# Mutations in a nanobody directed at an antibiotic biosynthesis monooxygenase

Target, an antibiotic biosynthesis monooxygenase from Alphaproteobacteria: MTLKIIVMIETKPGQRAACVEALKRLFDRLSVNPDSLNTKVLLGVDDTGVALVEEWNMTPDAFGRFMANDPAYATFEIEAGAMIAARHVLLSAGEPTWQHQG

Starting nanobody, numbered sequentially rather than by an antibody scheme: DVQLVESGGGLVQPGGSLRLSCAASGDIYEIINMGWYRQAPGKQRELVATILRSGITGYADSVKGRFTISRDNAKNTVYLQMNSLRPEDTAVYYCNAFVLRRDYSAYDYWGQGTLVTVSS

Predicted starting complex, target first:
């Protein structure tokens, strides 16, 4: 089952580039896990917005436990926690309910 | 929603110790990590220490060997034992938690802050 994850981050002014570099390092560390399938990092049209679109081969419960236990997330908090003004993660319940084929 | 309540701040002499506590309550499915940040007057807020549910910890270099973070998962509470305090540790200390709520959304939550003053 593919879990879709949307992450919305607002950085502090002037810290977006550094936060993106920390995110790249986070996902480099996570990429050894075969359940990490795909991650895209998107910049907002503003100066502080960052979005992640992630796909994982996990249930929502397993992913919550994974985040709570994997050292890569502790490292990310050390590197970038102070750069973040707000952060929101949404876990999707599987395949799209609807999509348009273009 | 989720609330964080800090306690344990105060005035202490250089070389002294304090223990901060922070309890989380509310719409909690899982607390992914908890931590402490601090902000001194005129400075940016900085990470002090973080701890995962598993007990894996991280510390800022400036506090390694002097501060110890711990958590009681049954009480949703994080502690910061601060030893060998220095005047430069003077700051408002903020509890932070990254919380997965019962609807599987996750947010950062912050406490109100507790003042630690290290002065002779």
């Amino acid at each position: 089952m593919t879990l879709k994850i949307i992450v919305m981050i607002e950085t502090k002014p002037g810290q977006r580039a550094a936060c993106v570099e920390a995110l790249k390092r986070l996902f480099d560390r996570l990429s050894v896990n075969p359940d990490s399938l795909n991650t895209k990092v998107l910049l907002g049209v503003d100066d502080t917005g960052v979005a992640l679109v992630e796909e994982w081969n996990m249930t929502p419960d397993a992913f919550g436990r994974f985040m709570a236990n994997d050292p890569a997330y502790a490292t990310f908090e050390i590197e970038a926690g102070a750069m973040i003004a707000a952060r929101h993660v949404l876990l999707s319940a599987g395949e799209p309910t609807w999509q348009h084929q273009g | 929603d989720v609330q964080l309540v800090e306690s344990g701040g105060g005035l202490v002499q250089p070389g002294g110790s304090l223990r901060l506590s922070c309890a989380a309550s509310g719409d909690i499915y899982e607390i992914i990590n908890m931590g402490w940040y601090r902000q001194a007057p005129g400075k940016q807020r900085e990470l002090v220490a973080t701890i995962l549910r598993s007990g894996i910890t991280g510390y800022a270099d400036s506090v390694k060997g002097r501060f110890t973070i711990s958590r009681d998962n049954a009480k949703n509470t994080v502690y910061l034992q601060m030893n060998s305090l220095r005047p430069e540790d003077t700051a408002v200390y903020y509890c932070n938690a990254f919380v997965l709520r019962r609807d599987y959304s996750a947010y950062d939550y912050w406490g109100q802050g507790t003042l630690v003053t290290v002065s002779s």

All structures and effects on binding described here come from computation, not experiment.

## Round 1: R53D/F98Y

In the starting design, the first template, Arg53 (CDR2) rests on target Ala68 and shares a backbone hydrogen bond with it, while Phe98 (CDR3) lies against target Arg87 and Val89. R53D/F98Y is assessed as probably a worse binder and is dropped.

Both new residues keep these contacts, although nanobody Ile32 loses touch with target Ala68. Neither the reversed charge nor the added hydroxyl finds a new partner, but the contacts offer no clear explanation.

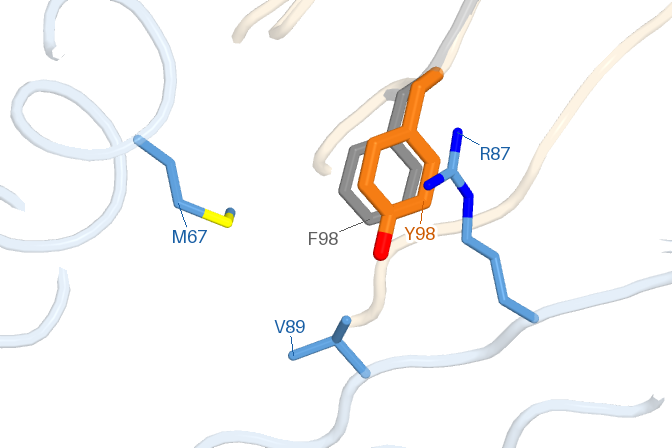
F98Y beside target Met67, Arg87 and Val89, with the old side chain gray, the new one orange and target residues blue. The close-ups each come from a single predicted structure, whose polar contacts are dashed; the description keeps to bonds found in a majority of the models.

## Round 2: N33H/A106W

Asn33 (CDR1) grazes target Glu77, and Ala106 (CDR3) sits against target Val89, hydrogen-bonded backbone to backbone. Per the model, N33H/A106W probably impairs recognition of the target, so the template stands.

His33 hydrogen-bonds to Glu77, and Trp106 reaches target Phe63, Met67, Val89 and Leu91. However, the backbone bond at 106 disappears, as do the nanobody's Phe98 contact with Val89 and Tyr107 hydrogen bond to target His88. The bulky indole may pry CDR3 off the target strand.

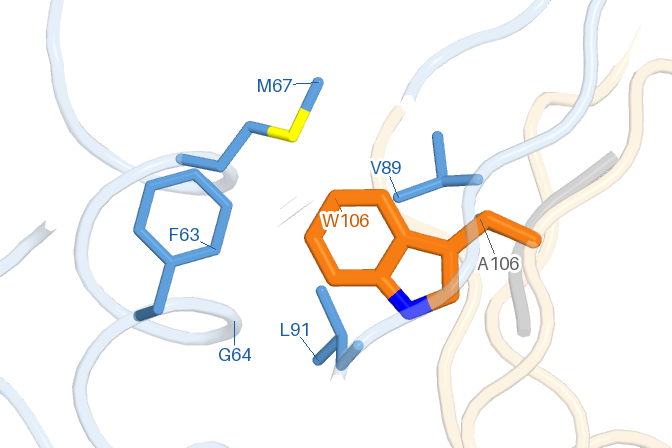
A106W with target Phe63, Gly64, Met67, Val89 and Leu91.

## Round 3: I32R/G58N

Ile32 (CDR1) contacts target Met67 and Ala68, and Gly58 (CDR2) brushes target Ile78. Variant I32R/G58N shows a large predicted loss of affinity and is discarded.

No reliable complex emerges. Both mutations bring larger, polar groups to nonpolar helix surfaces, so either could be responsible.

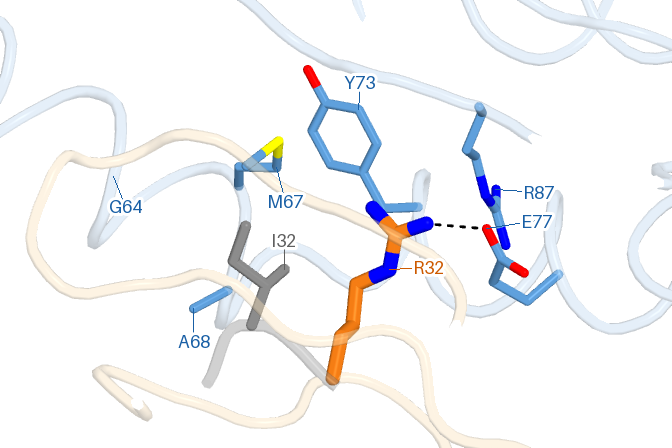
I32R with target Gly64, Met67, Ala68, Tyr73, Glu77 and Arg87.

## Round 4: S105P

Ser105 (CDR3) makes only glancing contact with target His88 and Val89. Swapping in proline is expected to leave the nanobody a much weaker binder, and the template is unchanged.

The model cannot place this variant with confidence. Its neighbors Tyr104 and Ala106 pair with the target strand in the template, and proline, with its restricted backbone and missing amide hydrogen, plausibly disrupts that arrangement.

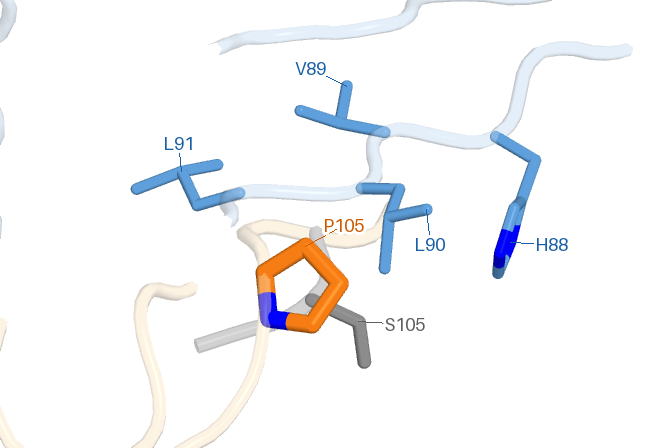
S105P with target His88, Val89, Leu90 and Leu91.

## Round 5: E30L

Glu30 (CDR1) has no persistent partner on the target. E30L is rated as probably a better binder and becomes the template.

Leu30 settles against target Gly64 and Arg65. Glycine leaves an open patch on the helix, which a medium-sized hydrophobic side chain can likely cover at less desolvation cost than a carboxylate.

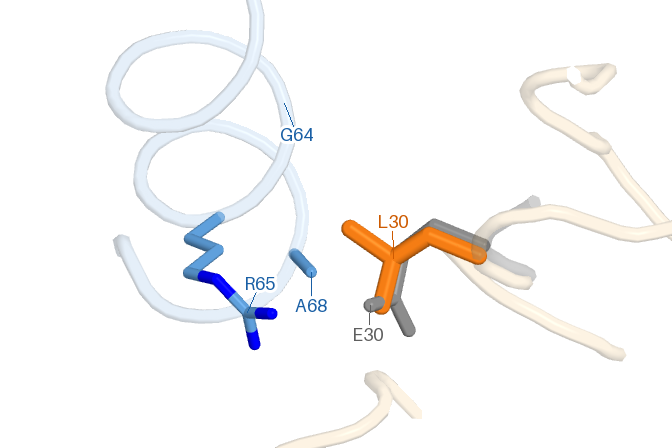
E30L with target Gly64, Arg65 and Ala68.

## Round 6: G58A

Gly58 (CDR2) lies at the margin of target Ile78. According to the model, G58A probably leaves recognition intact, and it is not carried forward.

The methyl group meets Ile78, nanobody Leu52 reaches target Asp70, and nanobody Ser54 gains a backbone hydrogen bond with target Asn69. These additions apparently count for little.

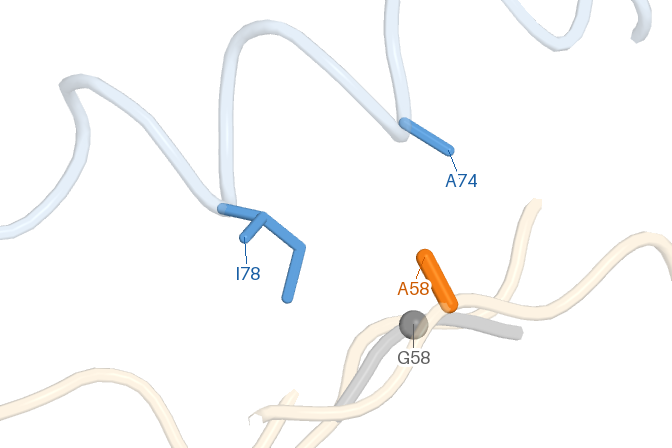
G58A with target Ala74 and Ile78.

## Round 7: L30W

Leu30 (CDR1) covers target Gly64 and Arg65. The L30W variant shows a predicted affinity loss, so leucine stays.

Trp30 retains Arg65 but leaves Gly64. The rigid indole probably fits this shallow patch poorly, suggesting that shape matters alongside hydrophobicity.

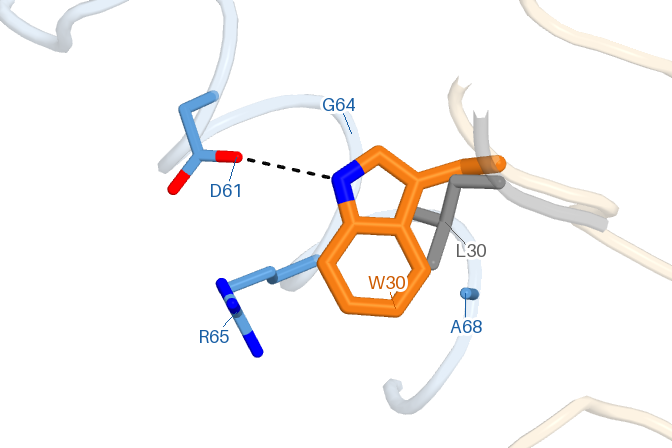
L30W with target Asp61, Gly64, Arg65 and Ala68.

## Round 8: I32P/Y107S

Ile32 (CDR1) rests on target Met67 and Ala68, while Tyr107 (CDR3) leans on target His88 and hydrogen-bonds to it. Introducing I32P/Y107S is expected to make the nanobody a stronger binder, and both mutations enter the template.

Pro32 preserves the nonpolar contacts, and Ser107 keeps a hydrogen bond to His88 without the ring packing. Elsewhere in the nanobody, framework Tyr37 now hydrogen-bonds to target Glu77, and Thr50 meets target Ala74 and Glu77. The nanobody may sit more snugly on this helix, though neither mutation can be credited alone.

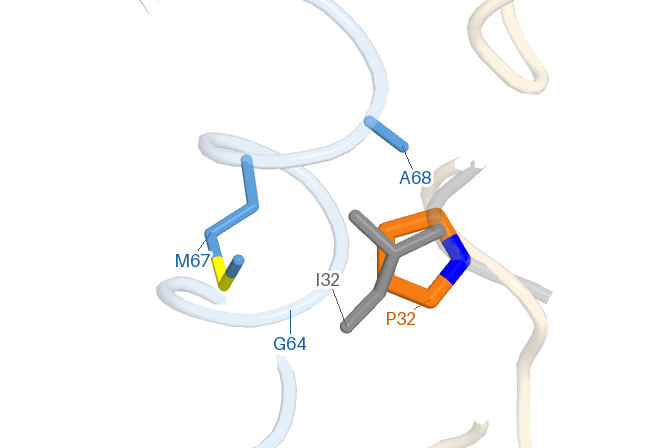
I32P with target Gly64, Met67 and Ala68.

## Round 9: Y29R/N33R

In CDR1, Tyr29 hydrogen-bonds to target Asp61, and Asn33 skims target Glu77. Y29R/N33R is judged probably a better binder and is adopted as the template.

Arg29 forms a salt bridge with Asp61, and Arg33 forms one with Glu77 despite lying near the positive target Arg87. Nanobody Tyr104 also engages Asp61, while Ser107 loses its bond to target His88. Charge complementarity is the likely benefit, but its division between the arginines is unknown.

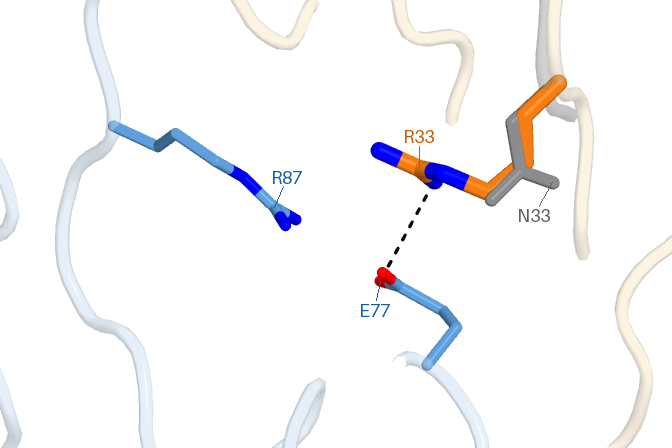
N33R with target Glu77 and Arg87.

## Round 10: P32I/R33N/R101G/S105T

Pro32 contacts target Met67 and Ala68, and Arg33 pairs with target Glu77. In CDR3, Arg101 has no stable partner and Ser105 grazes target Val89. The model indicates that these mutations together probably leave recognition unchanged, and the template is retained.

Ile32 keeps the packing, Gly101 stays clear of the target, and Thr105 brushes Val89 and target Leu90. Glu77 loses its salt bridge and its bond to nanobody Tyr37, but nanobody Arg53 and Tyr104 regain backbone bonds to target Ala68 and Leu91. Gains may offset losses, and neither Pro32 nor Arg33 appears indispensable.

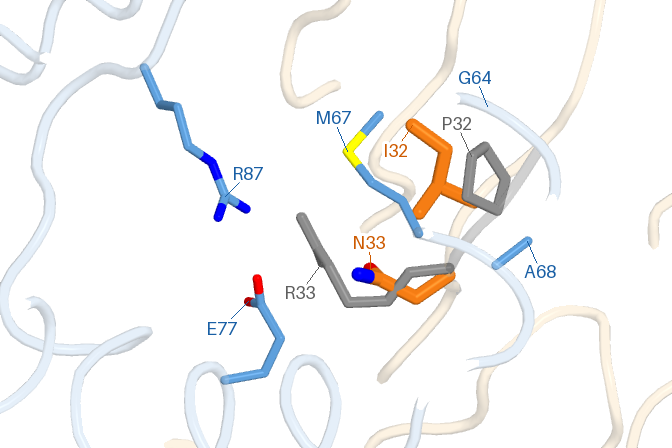
P32I/R33N with target Gly64, Met67, Ala68, Glu77 and Arg87.

## Round 11: I56T

Ile56 (CDR2) lies against target Pro71. Variant I56T is predicted to match the template in affinity and is set aside.

Thr56 maintains the contact, so a smaller β-branched side chain seems sufficient here.

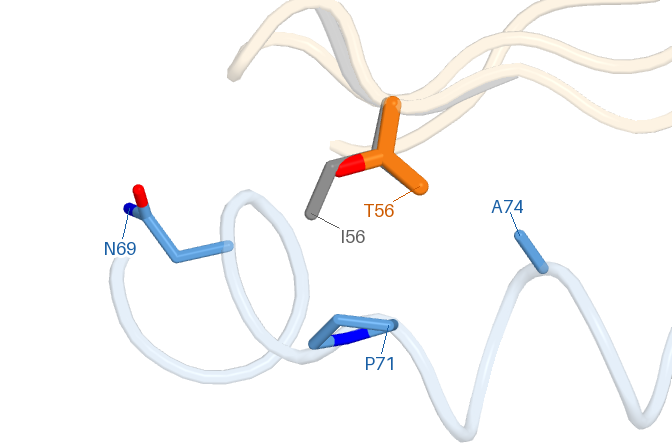
I56T with target Asn69, Pro71 and Ala74.

## Round 12: R53Y/S54G/F98T/D108N

Arg53 touches target Ala68, and Ser54 hydrogen-bonds to that residue's backbone and contacts target Asn69. In CDR3, Phe98 lies on target Met67 and Val89, and Asp108 forms a salt bridge with target Arg87. Swapping in all four mutations is expected to weaken binding greatly, and none is kept.

Tyr53 and Gly54 make backbone bonds to Ala68, but Gly54 loses serine's side-chain contacts. Thr98 makes no lasting contact, and Asn108 holds Arg87 through packing and a backbone bond, without the charge pair. Losing the aromatic packing and the salt bridge probably contributes, although the effects cannot be separated.

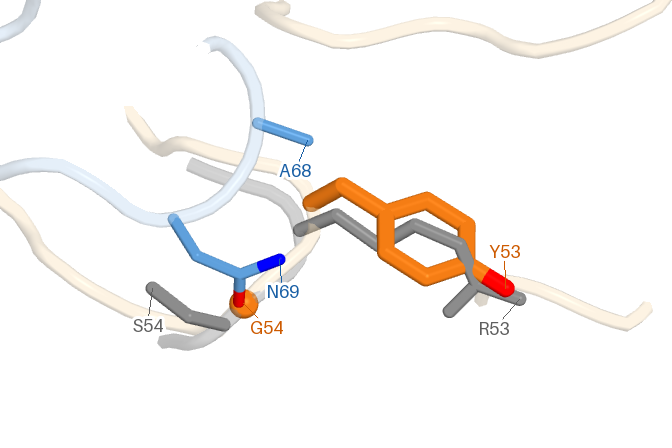
R53Y/S54G with target Ala68 and Asn69.

## Round 13: S54N/I56T/T57A/S105T

In CDR2, Ser54 engages target Ala68 and Asn69, Ile56 touches target Pro71, and Thr57 has no regular partner. Ser105 (CDR3) skims target Val89. This combination is assessed as probably a better binder and becomes the template.

Asn54 keeps the backbone bond to Ala68 and adds hydrogen bonds to the backbone and side chain of Asn69. Thr56 stays on Pro71, Ala57 remains free, and Thr105 barely reaches the strand. Nanobody Arg53 and Tyr104 recover their backbone bonds, while Asp108 comes near the like-charged target Glu77. Since I56T alone is neutral, the Asn54 amide is a plausible but unproven source of the gain.

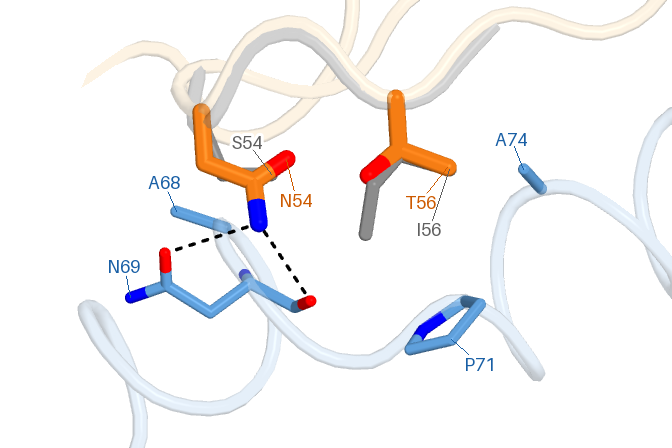
S54N/I56T with target Ala68, Asn69, Pro71 and Ala74.

## Round 14: L30S/N54D/N96H/F98N

Leu30 covers target Gly64, and Asn54 bonds to target Ala68 and Asn69. Asn96 (CDR3) grazes target Glu77, and Phe98 contacts target Met67, Arg87 and Val89. Per the model, these mutations probably impair recognition severely, so the template stands.

No dependable binding geometry is found. Removing hydrophobic side chains at 30 and 98 and a hydrogen-bond donor at 54 could undermine several parts of the interface at once.

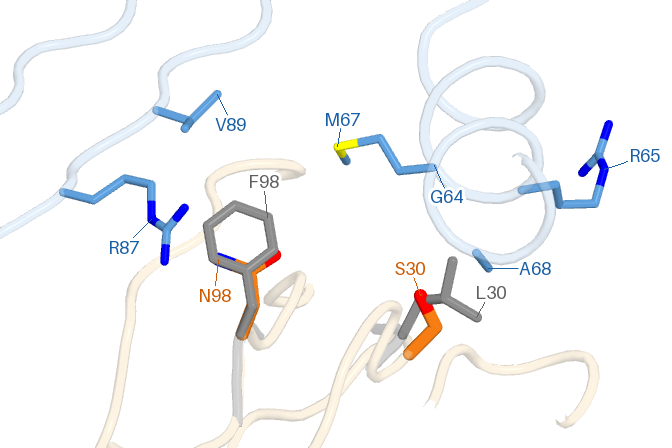
L30S/F98N, laid onto the template's pose, with target Gly64, Arg65, Met67, Ala68, Arg87 and Val89.

## Round 15: R33D/T105A

Arg33 pairs with target Glu77, and Thr105 lightly touches target Val89 and Leu90. Variant R33D/T105A shows a large predicted affinity loss and is discarded.

Its placement on the target is uncertain. Neutral asparagine is tolerated at 33 in other designs, so repulsion between Asp33 and Glu77 is a likelier cause than the missing salt bridge alone. Ala105 may also contribute.

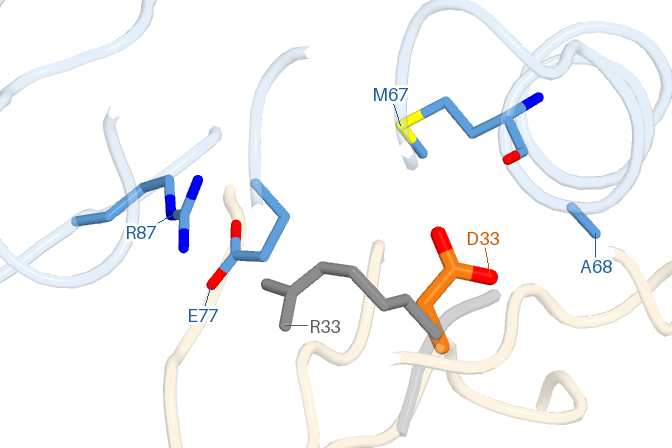
R33D, laid onto the template's pose, with target Met67, Ala68, Glu77 and Arg87.

## Round 16: D108Q

Asp108 (CDR3) forms a salt bridge with target Arg87 while lying near target Glu77. Substituting glutamine is expected to leave the nanobody a much weaker binder, and aspartate is retained.

Gln108 still touches and hydrogen-bonds to Arg87, and nanobody Leu52 gains contact with target Asp70. The charge pair therefore appears to be worth much more than a neutral hydrogen bond, in keeping with the variant carrying Asn108.

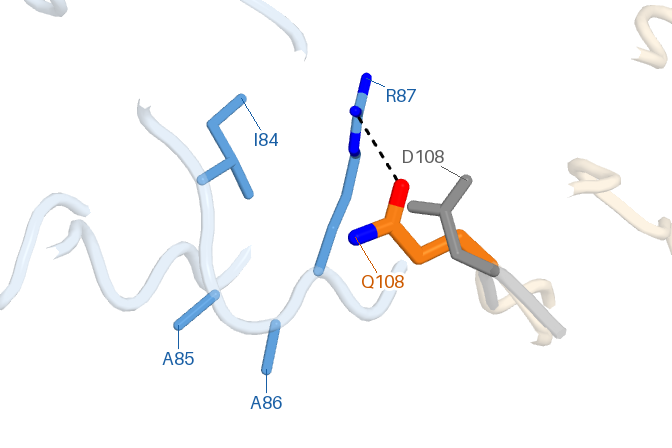
D108Q with target Ile84, Ala85, Ala86 and Arg87.

## Final design

The best design is the round 13 template, Y29R/E30L/I32P/N33R/S54N/I56T/T57A/S105T/Y107S. Its interface is modelled with confidence, and it is predicted to bind far better than the starting nanobody.

Final sequence: DVQLVESGGGLVQPGGSLRLSCAASGDIRLIPRMGWYRQAPGKQRELVATILRNGTAGYADSVKGRFTISRDNAKNTVYLQMNSLRPEDTAVYYCNAFVLRRDYTASDYWGQGTLVTVSS

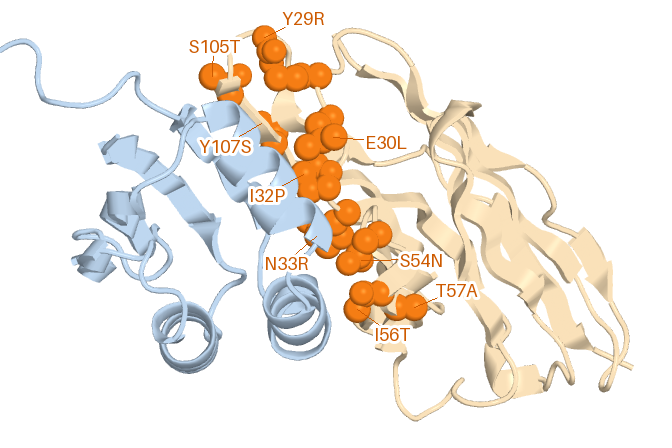
The final complex, with the target pale blue, the nanobody pale orange and side chains that differ from the start as orange spheres.

## What the predictions favor

Along the target's Arg87–Leu91 strand, the predictions favor a CDR3 that pairs backbone to backbone through nanobody positions 104 and 106, with aspartate at 108 facing Arg87. Phe98 bridges this strand and target Met67, and every variant replacing it fares worse, though always alongside other mutations.

On the target helices, they favor leucine at nanobody position 30 over Gly64, proline or isoleucine at 32 against Met67 and Ala68, and a hydrogen-bonding residue such as asparagine at 54 beside Asn69. Arginines at 29 and 33 complement target Asp61 and Glu77, although the second seems replaceable. Nanobody positions 56 and 58 tolerate modest changes.

The clearest things to avoid in the nanobody are proline at 105, a neutral amide at 108 and tryptophan at 30. Tryptophan at 106, arginine at 32 and aspartate at 33 are also suspect, on evidence from combined mutations only.